# Side-chain replacements in a minibinder against Streptomyces chorismate mutase

Target, chorismate mutase from Streptomyces: MTTHLTTGPTSHAADHTPTAPAPAGVSKLTDPARAQDPAPEPVPEPDPEAVIDQARAGIDALDAEIVRLVRERMALSERVQRTRMANGGRRISLARENAVLRRWRHELGEPGTTLAMTLLELCRGRV

Starting minibinder: SNFINVDESKLTPLQRFILRRVKDVVKLAEKRAEKGEDMSEVIEDFKQLEIRIAEFGDNPKLLQKILMAYMKMLSKIYGIDFSEVLQ

In silico complex, binder last:
Amino acid sequence: MTTHLTTGPTSHAADHTPTAPAPAGVSKLTDPARAQDPAPEPVPEPDPEAVIDQARAGIDALDAEIVRLVRERMALSERVQRTRMANGGRRISLARENAVLRRWRHELGEPGTTLAMTLLELCRGRV
Amino acid sequence: SNFINVDESKLTPLQRFILRRVKDVVKLAEKRAEKGEDMSEVIEDFKQLEIRIAEFGDNPKLLQKILMAYMKMLSKIYGIDFSEVLQ
Repeated sequence: MTTHLTTGPTSHAADHTPTAPAPAGVSKLTDPARAQDPAPEPVPEPDPEAVIDQARAGIDALDAEIVRLVRERMALSERVQRTRMANGGRRISLARENAVLRRWRHELGEPGTTLAMTLLELCRGRV
Repeated sequence: SNFINVDESKLTPLQRFILRRVKDVVKLAEKRAEKGEDMSEVIEDFKQLEIRIAEFGDNPKLLQKILMAYMKMLSKIYGIDFSEVLQ
């Protein structure tokens, strides 16, 4: 009846009730589970909340890395813009931006194009 | 030029309309170049904008973003008032 009792205390604990060091285990025949190892305690299933929390921590770490990489790209883009202007060029190359948009569309589809366009806006910086 | 030979039959009506308005801006810039202004970079930039509209502008949200951000930037950089063309 009770699912709680069916969680194998019988297969795990009850059949192993010899709390005491009953060496009667020798009279066990060739029970493969008992001949190889004592019955291990059941491994608890992962707590769903712990699984979720762990995944969220990983996502937070990824978000931090993504932000760091965006800032690094912003800094490189700013350096490129300054170098081009110091050498008489235009601050922005639309042809290069189009190539970036094509690459992100190829890798991530339409949402990738939208993301890349926002990234390019960030990287144009303080005009 | 071959640079602007986009197959308009494959564009949405909105893409086609906006693309033609940008082409009108290029013609205006070309007329200013004929009068001696150095418009070569402006013309090149707007031709790249034509490509962007044609290639990415089938999504209305992207098209709007393309138009707002890049035309405002180009207008600011090159001193061309696009409000008369776009109205």

The site was a mostly helical stretch of the target, where hydrophobic Leu94, Leu101 and Met117 lay among charged residues. The binder's second helix ran from target Arg90 past Asn98 to Arg102 and Arg105, while its third helix met Thr113, Thr114, Met117 and Glu121. The binder had 87 residues, so every residue numbered 90 or above belongs to the target, and all lower numbers here refer to the binder.

All structures and binding outcomes were computed, and none was measured. Each mutant was made from, and compared with, the best design so far, called the baseline.

## Glutamate 55 to aspartate and methionine 73 to alanine

As a result of these replacements, predicted affinity fell sharply. Glu55, on helix 2, had formed a salt bridge with target Arg102 and a backbone hydrogen bond to Arg105, while Met73, on helix 3, had only grazed Leu94. The mutant could not be placed reliably on the target. A shorter acid may have reached Arg102 poorly, but the two effects were inseparable, and neither replacement was kept.

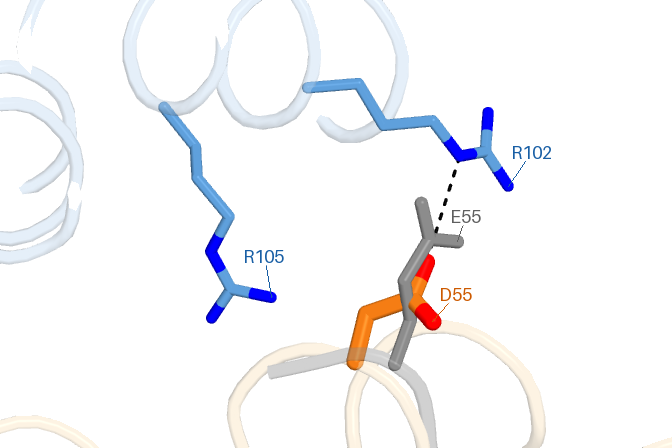
Glutamate 55 to aspartate beside target Arg102 and Arg105, with the old side chain gray, the new one orange and target residues blue. In every panel, a dashed line is a polar contact in that particular model; the text goes by what most predictions agree on, which may be fewer bonds.

## Arginine 52 to lysine and tyrosine 70 to phenylalanine

This pair was predicted to render the binder far less potent than the baseline. Arg52, on helix 2, had paired with target Glu97, hydrogen-bonded to Asn98 and the Leu94 backbone, and rested against Leu101. Tyr70, on helix 3, had no consistent partner. Both replacements were chemically conservative, yet no dependable bound structure emerged to explain the loss. The starting design stayed.

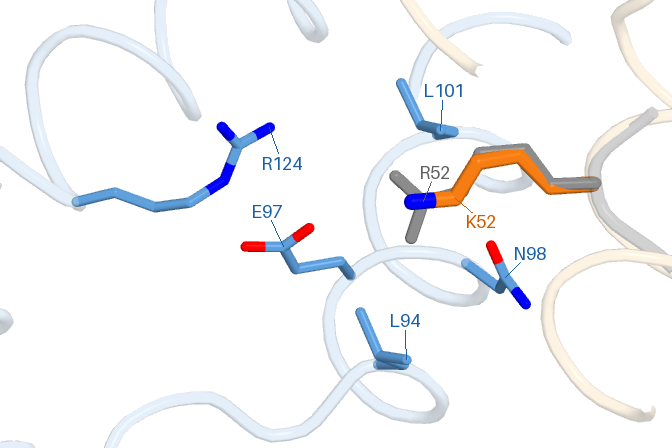
Arginine 52 to lysine, with target Leu94, Glu97, Asn98, Leu101 and Arg124.

## Arginine 52 to methionine and phenylalanine 56 to aspartate

Following these replacements, the modelled complex was much less stable. Phe56, on helix 2, had nestled among target Leu101, Arg102, Arg105 and Thr113. A small, charged aspartate probably suited that surface poorly, and methionine could not reproduce the salt bridge of Arg52. The mutant's placement was uncertain, however, and the pair was dropped with neither effect isolated.

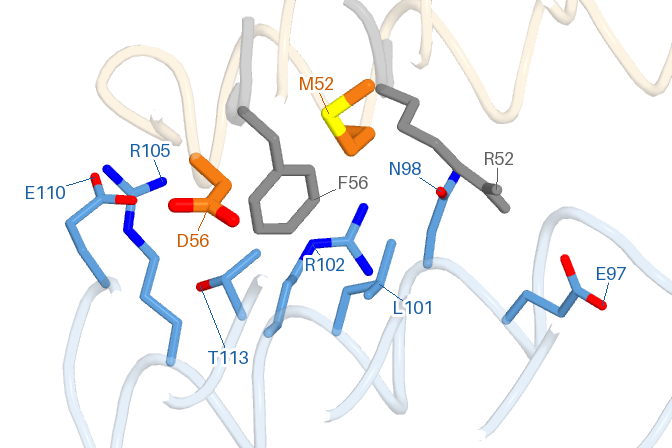
Arginine 52 to methionine and phenylalanine 56 to aspartate, overlaid on the earlier pose near target Glu97, Asn98, Leu101, Arg102 and Arg105.

## Lysine 65 to arginine

As a result of this replacement, predicted affinity increased. Lys65, on helix 3, had lain against target Met117 and formed a salt bridge with Glu121. Arginine preserved both interactions and added a hydrogen bond to Thr118, plausibly because its broad guanidinium group can serve neighbouring acceptors at once. This mutant became the baseline.

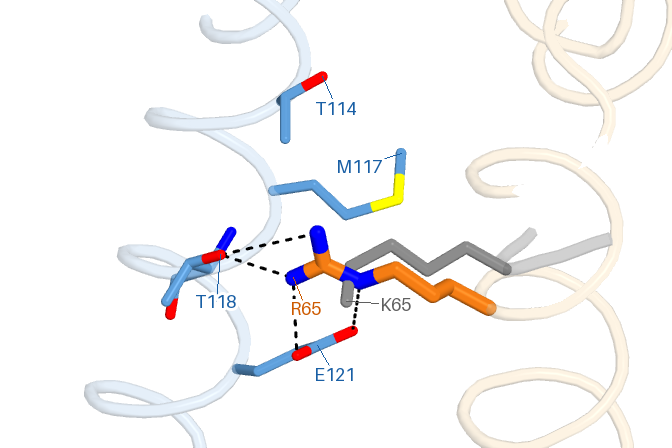
Lysine 65 to arginine, with target Thr114, Met117, Thr118 and Glu121.

## Glutamate 44 to aspartate and tyrosine 70 to isoleucine

Together these were expected to make the binder much less potent. Glu44, on helix 2, had no regular target contact, and Tyr70 only brushed Glu97 and Arg124. Such sparse contacts did not explain the loss, and the mutant had no trustworthy binding geometry. Both replacements were discarded.

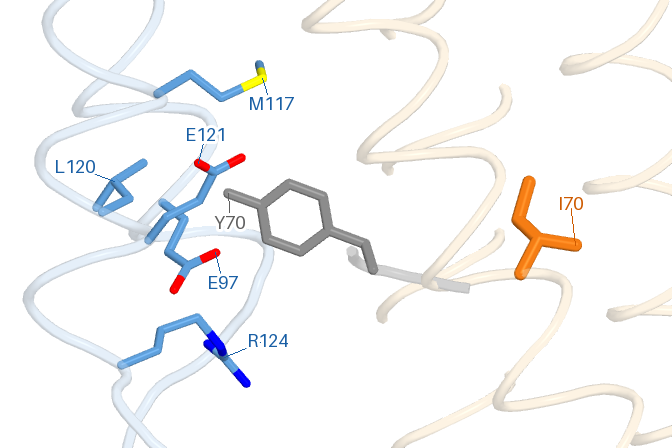
Tyrosine 70 to isoleucine, overlaid on the earlier pose near target Glu97, Met117, Leu120, Glu121 and Arg124.

## Glutamine 48 to asparagine and arginine 52 to methionine

Following these replacements, the complex was predicted to be more stable. Asn48, on helix 2, kept glutamine's packing against target Leu94 and Ala95 and its backbone hydrogen bond to Asn98, but lost the side-chain bond. Met52 gave up arginine's polar interactions while still covering Asn98 and Leu101. Elsewhere, Glu44 gained a salt bridge with Arg90, and Asp45, Leu62 and Ile66 lost some packing.

Both replacements were carried forward. Because methionine was acceptable here, Asp56 became the likelier cause of the earlier loss.

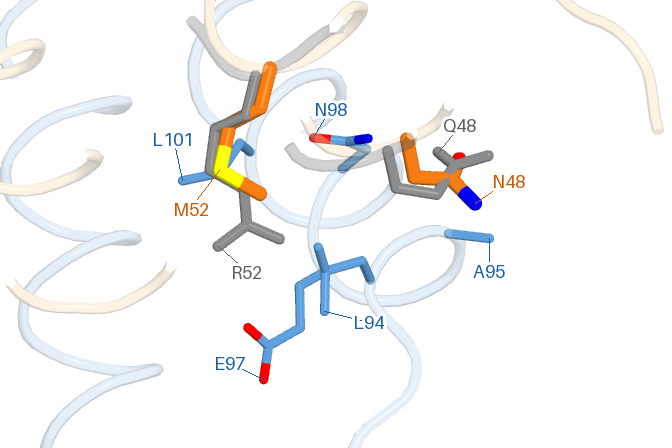
Glutamine 48 to asparagine and arginine 52 to methionine, with target Leu94, Ala95, Glu97, Asn98 and Leu101.

## Asparagine 48 to tyrosine and phenylalanine 56 to leucine

With this pair, computed affinity dropped steeply. Tyr48 packed against target Leu94, Ala95 and Asn98 without the backbone hydrogen bond, and Leu56 only skimmed the surface that phenylalanine had covered. The binder shifted, bringing Leu14 and Phe17 onto Met117 and separating Glu44 from Arg90. Leucine may have been too small, tyrosine too bulky, or both. The baseline was retained.

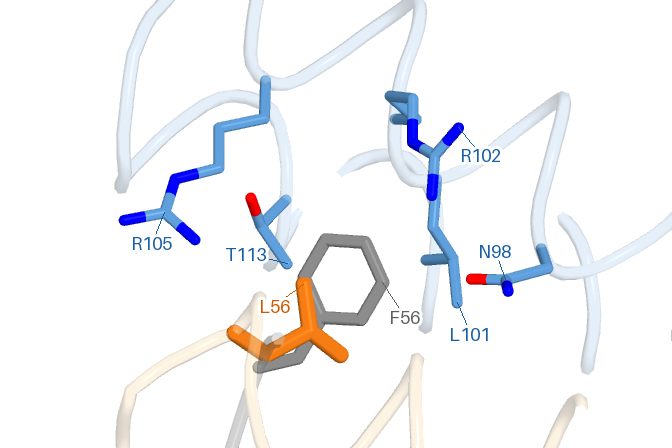
Phenylalanine 56 to leucine, with target Asn98, Leu101, Arg102, Arg105 and Thr113.

## Methionine 52 to phenylalanine and methionine 73 to isoleucine

These replacements were predicted to leave the binder far less potent. In the baseline, Met52 lay against target Asn98 and Leu101, and Met73 now reached Ile92 and Val127. A rigid ring or a branched side chain might fit poorly where flexible methionine had settled, although the mutant's geometry was too uncertain to show this. Neither was adopted.

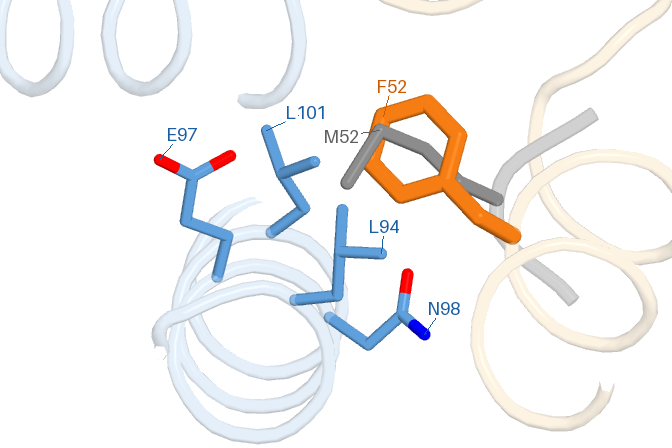
Methionine 52 to phenylalanine, with target Leu94, Glu97, Asn98 and Leu101.

## Glutamate 44 to phenylalanine

Following this replacement, the modelled complex was about equally stable. Position 44 traded its salt bridge with target Arg90 for packing against Ala95. As the binder moved, Leu14 and Phe17 gained hydrophobic contacts, while Leu62 lost Thr113 and Arg65 lost Met117 and Thr118. Gains and losses apparently cancelled, and glutamate stayed.

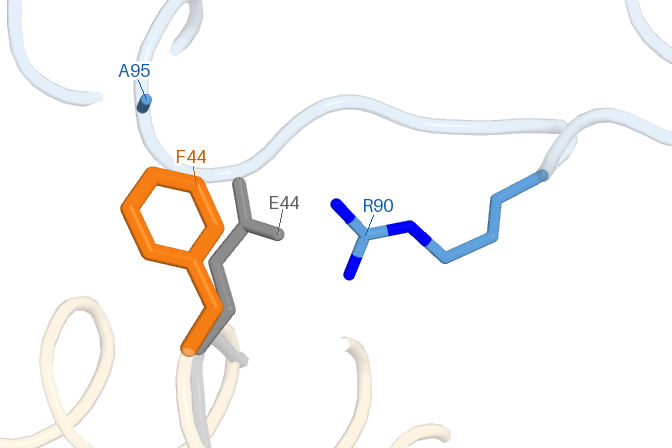
Glutamate 44 to phenylalanine, with target Arg90 and Ala95.

## Glutamate 41 to aspartate and alanine 69 to valine

As a result of this pair, predicted affinity rose. Glu41, on helix 2, had simply leaned on the target's loop residue Arg90, whereas aspartate added a salt bridge and a backbone hydrogen bond. On helix 3, Ala69 had scarcely reached Arg124, and the larger valine packed against Glu121. Glu55, Ile66 and Leu74 gained packing as Tyr70 lost some. Better charge pairing, fuller packing or both could have contributed, and both replacements entered the baseline.

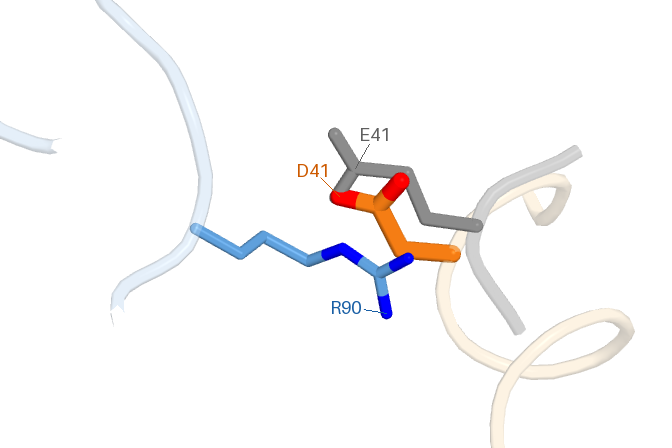
Glutamate 41 to aspartate, with target Arg90.

## Isoleucine 51 to valine and isoleucine 77 to leucine

This mutant was expected to be about as potent as the baseline. Either side chain at position 51, on helix 2, only grazed target Asn98 and Arg102. On helix 3, Leu77 lost isoleucine's contact with Val127 and Leu74 left Leu94, while Asp45 gained packing against Arg90. The replaced positions seemed peripheral, and both isoleucines remained.

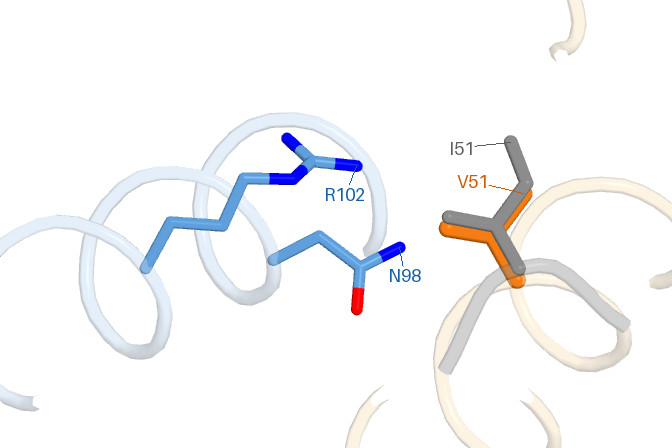
Isoleucine 51 to valine, with target Asn98 and Arg102.

## Aspartate 58 to histidine and arginine 65 to tyrosine

Following these replacements, the predicted complex was less stable. The binder's loop residue Asp58 had hardly met target Arg105, whereas histidine hydrogen-bonded to Glu110. In a shifted arrangement, Tyr65 kept Met117 and bonded to Glu97 and Arg124, giving up arginine's links to Thr114, Thr118 and Glu121. Met52 also left Leu101. The new bonds may not have repaid these losses, and the pair was set aside.

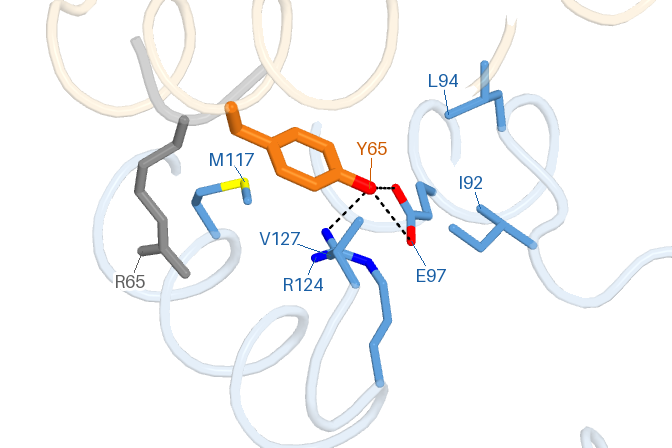
Arginine 65 to tyrosine, with the old binder overlaid on the new pose near target Glu97, Met117 and Arg124.

## Asparagine 48 to phenylalanine and arginine 65 to tyrosine

As a result of this combination, computed affinity decreased greatly. Phe48 preserved asparagine's contacts. Tyr65 stayed against target Met117 and hydrogen-bonded to its backbone and to Glu121, but the salt bridge and the bonds to Thr114 and Thr118 disappeared. Losing the positive charge was a plausible cause, though a cost from the ring at 48 could not be excluded. The baseline stood.

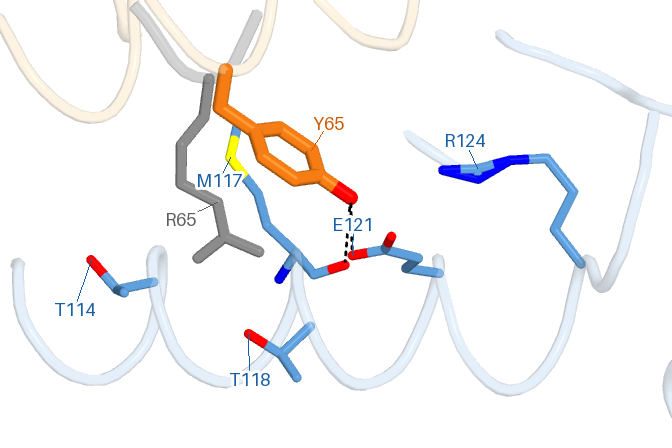
Arginine 65 to tyrosine, with target Thr114, Met117, Thr118, Glu121 and Arg124.

## Isoleucine 51 to valine

On its own, this replacement was predicted to leave potency about unchanged. Valine, like isoleucine, sat at the fringe of target Asn98 and Arg102, so the missing carbon probably mattered little. Tyr70 gained packing against Leu94, while Glu55 and Ile66 lost some. Valine was not carried forward.

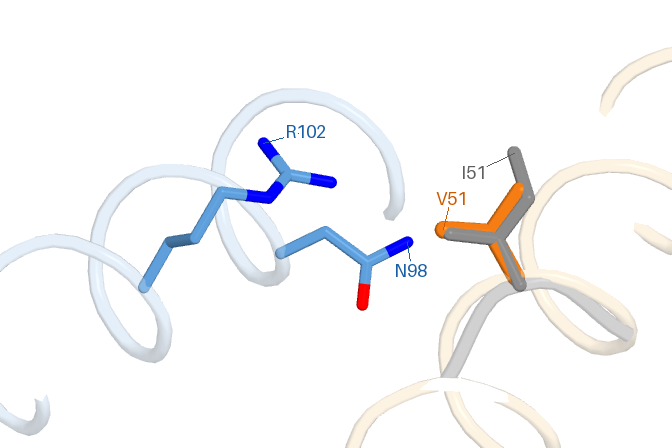
Isoleucine 51 to valine, beside target Asn98 and Arg102.

## Leucine 62 to alanine

Following this replacement, the computed stability of the complex held roughly level. Leu62, on helix 3, had covered target Thr113, Thr114 and Met117, but alanine reached only Met117. The binder resettled, with Asn59 meeting both threonines and Lys61 meeting Met117. These neighbours may have compensated, even as Met52, Glu55 and Arg65 lost some contact. Leucine was retained.

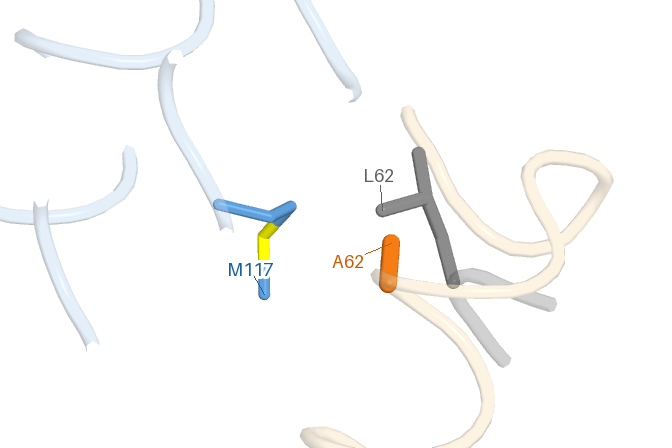
Leucine 62 to alanine near target Met117, with the old binder overlaid on the new pose.

## Arginine 65 to tyrosine and methionine 73 to isoleucine

As a result of these replacements, predicted affinity fell markedly. The binder shifted, and Tyr65 abandoned arginine's partners around target Glu121 for Glu97, Arg124 and Val127. Met73 had packed against Ile92, Arg124 and Val127, whereas isoleucine merely brushed Leu94. Helix 3 probably suffered from losing charge pairing and packing together, and neither replacement was kept.

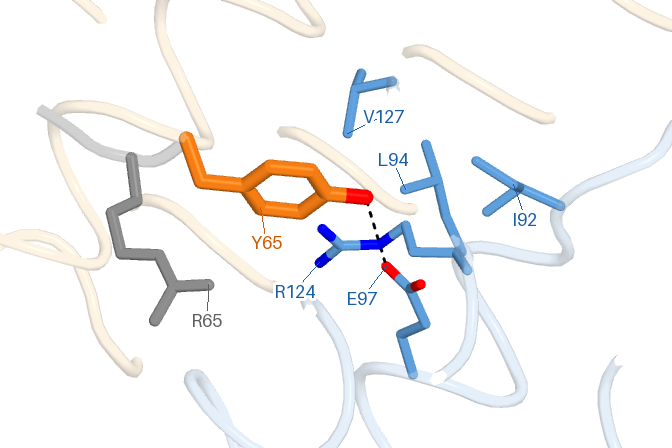
Arginine 65 to tyrosine, with the old binder overlaid on the new pose near target Ile92, Leu94, Glu97, Arg124 and Val127.

## The resulting design

The best design carried glutamate 41 to aspartate, glutamine 48 to asparagine, arginine 52 to methionine, lysine 65 to arginine and alanine 69 to valine. It was predicted to bind far better than the start, with a confidently modelled interface.

Its sequence: SNFINVDESKLTPLQRFILRRVKDVVKLAEKRAEKGEDMSDVIEDFKNLEIMIAEFGDNPKLLQRILMVYMKMLSKIYGIDFSEVLQ

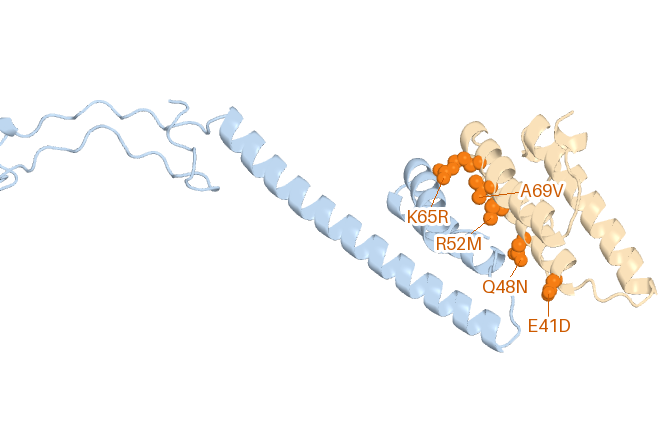
The whole final complex, with the target pale blue, the binder pale orange and side chains that differ from the start as orange spheres.

## What this target wanted from a binder

Along helix 2, the predictions favored acids at either end of a neutral middle. Asp41, Glu44 and Asp45 paired with target Arg90, although Glu44 was replaceable, and Glu55 paired with Arg102. Between them, compact Asn48, flexible Met52 and aromatic Phe56 covered the surface around Leu94, Asn98 and Leu101.

On helix 3, they favored arginine at 65, the only improvement traced to a single replacement, facing target Thr114, Met117, Thr118 and Glu121. Hydrophobic Ile66, Val69 and Met73 supplied packing, and Tyr70 hydrogen-bonded to Glu97. Positions 51, 62 and 77 tolerated the aliphatic alternatives tried.

The predictions disfavored mutants with tyrosine at 65, a ring at 48, lysine or phenylalanine at 52, or a shorter acid at 55, as well as those that replaced Phe56, Tyr70 or Met73. All of these replacements came in pairs, so each warning remained an inference, strongest where it recurred with different partners.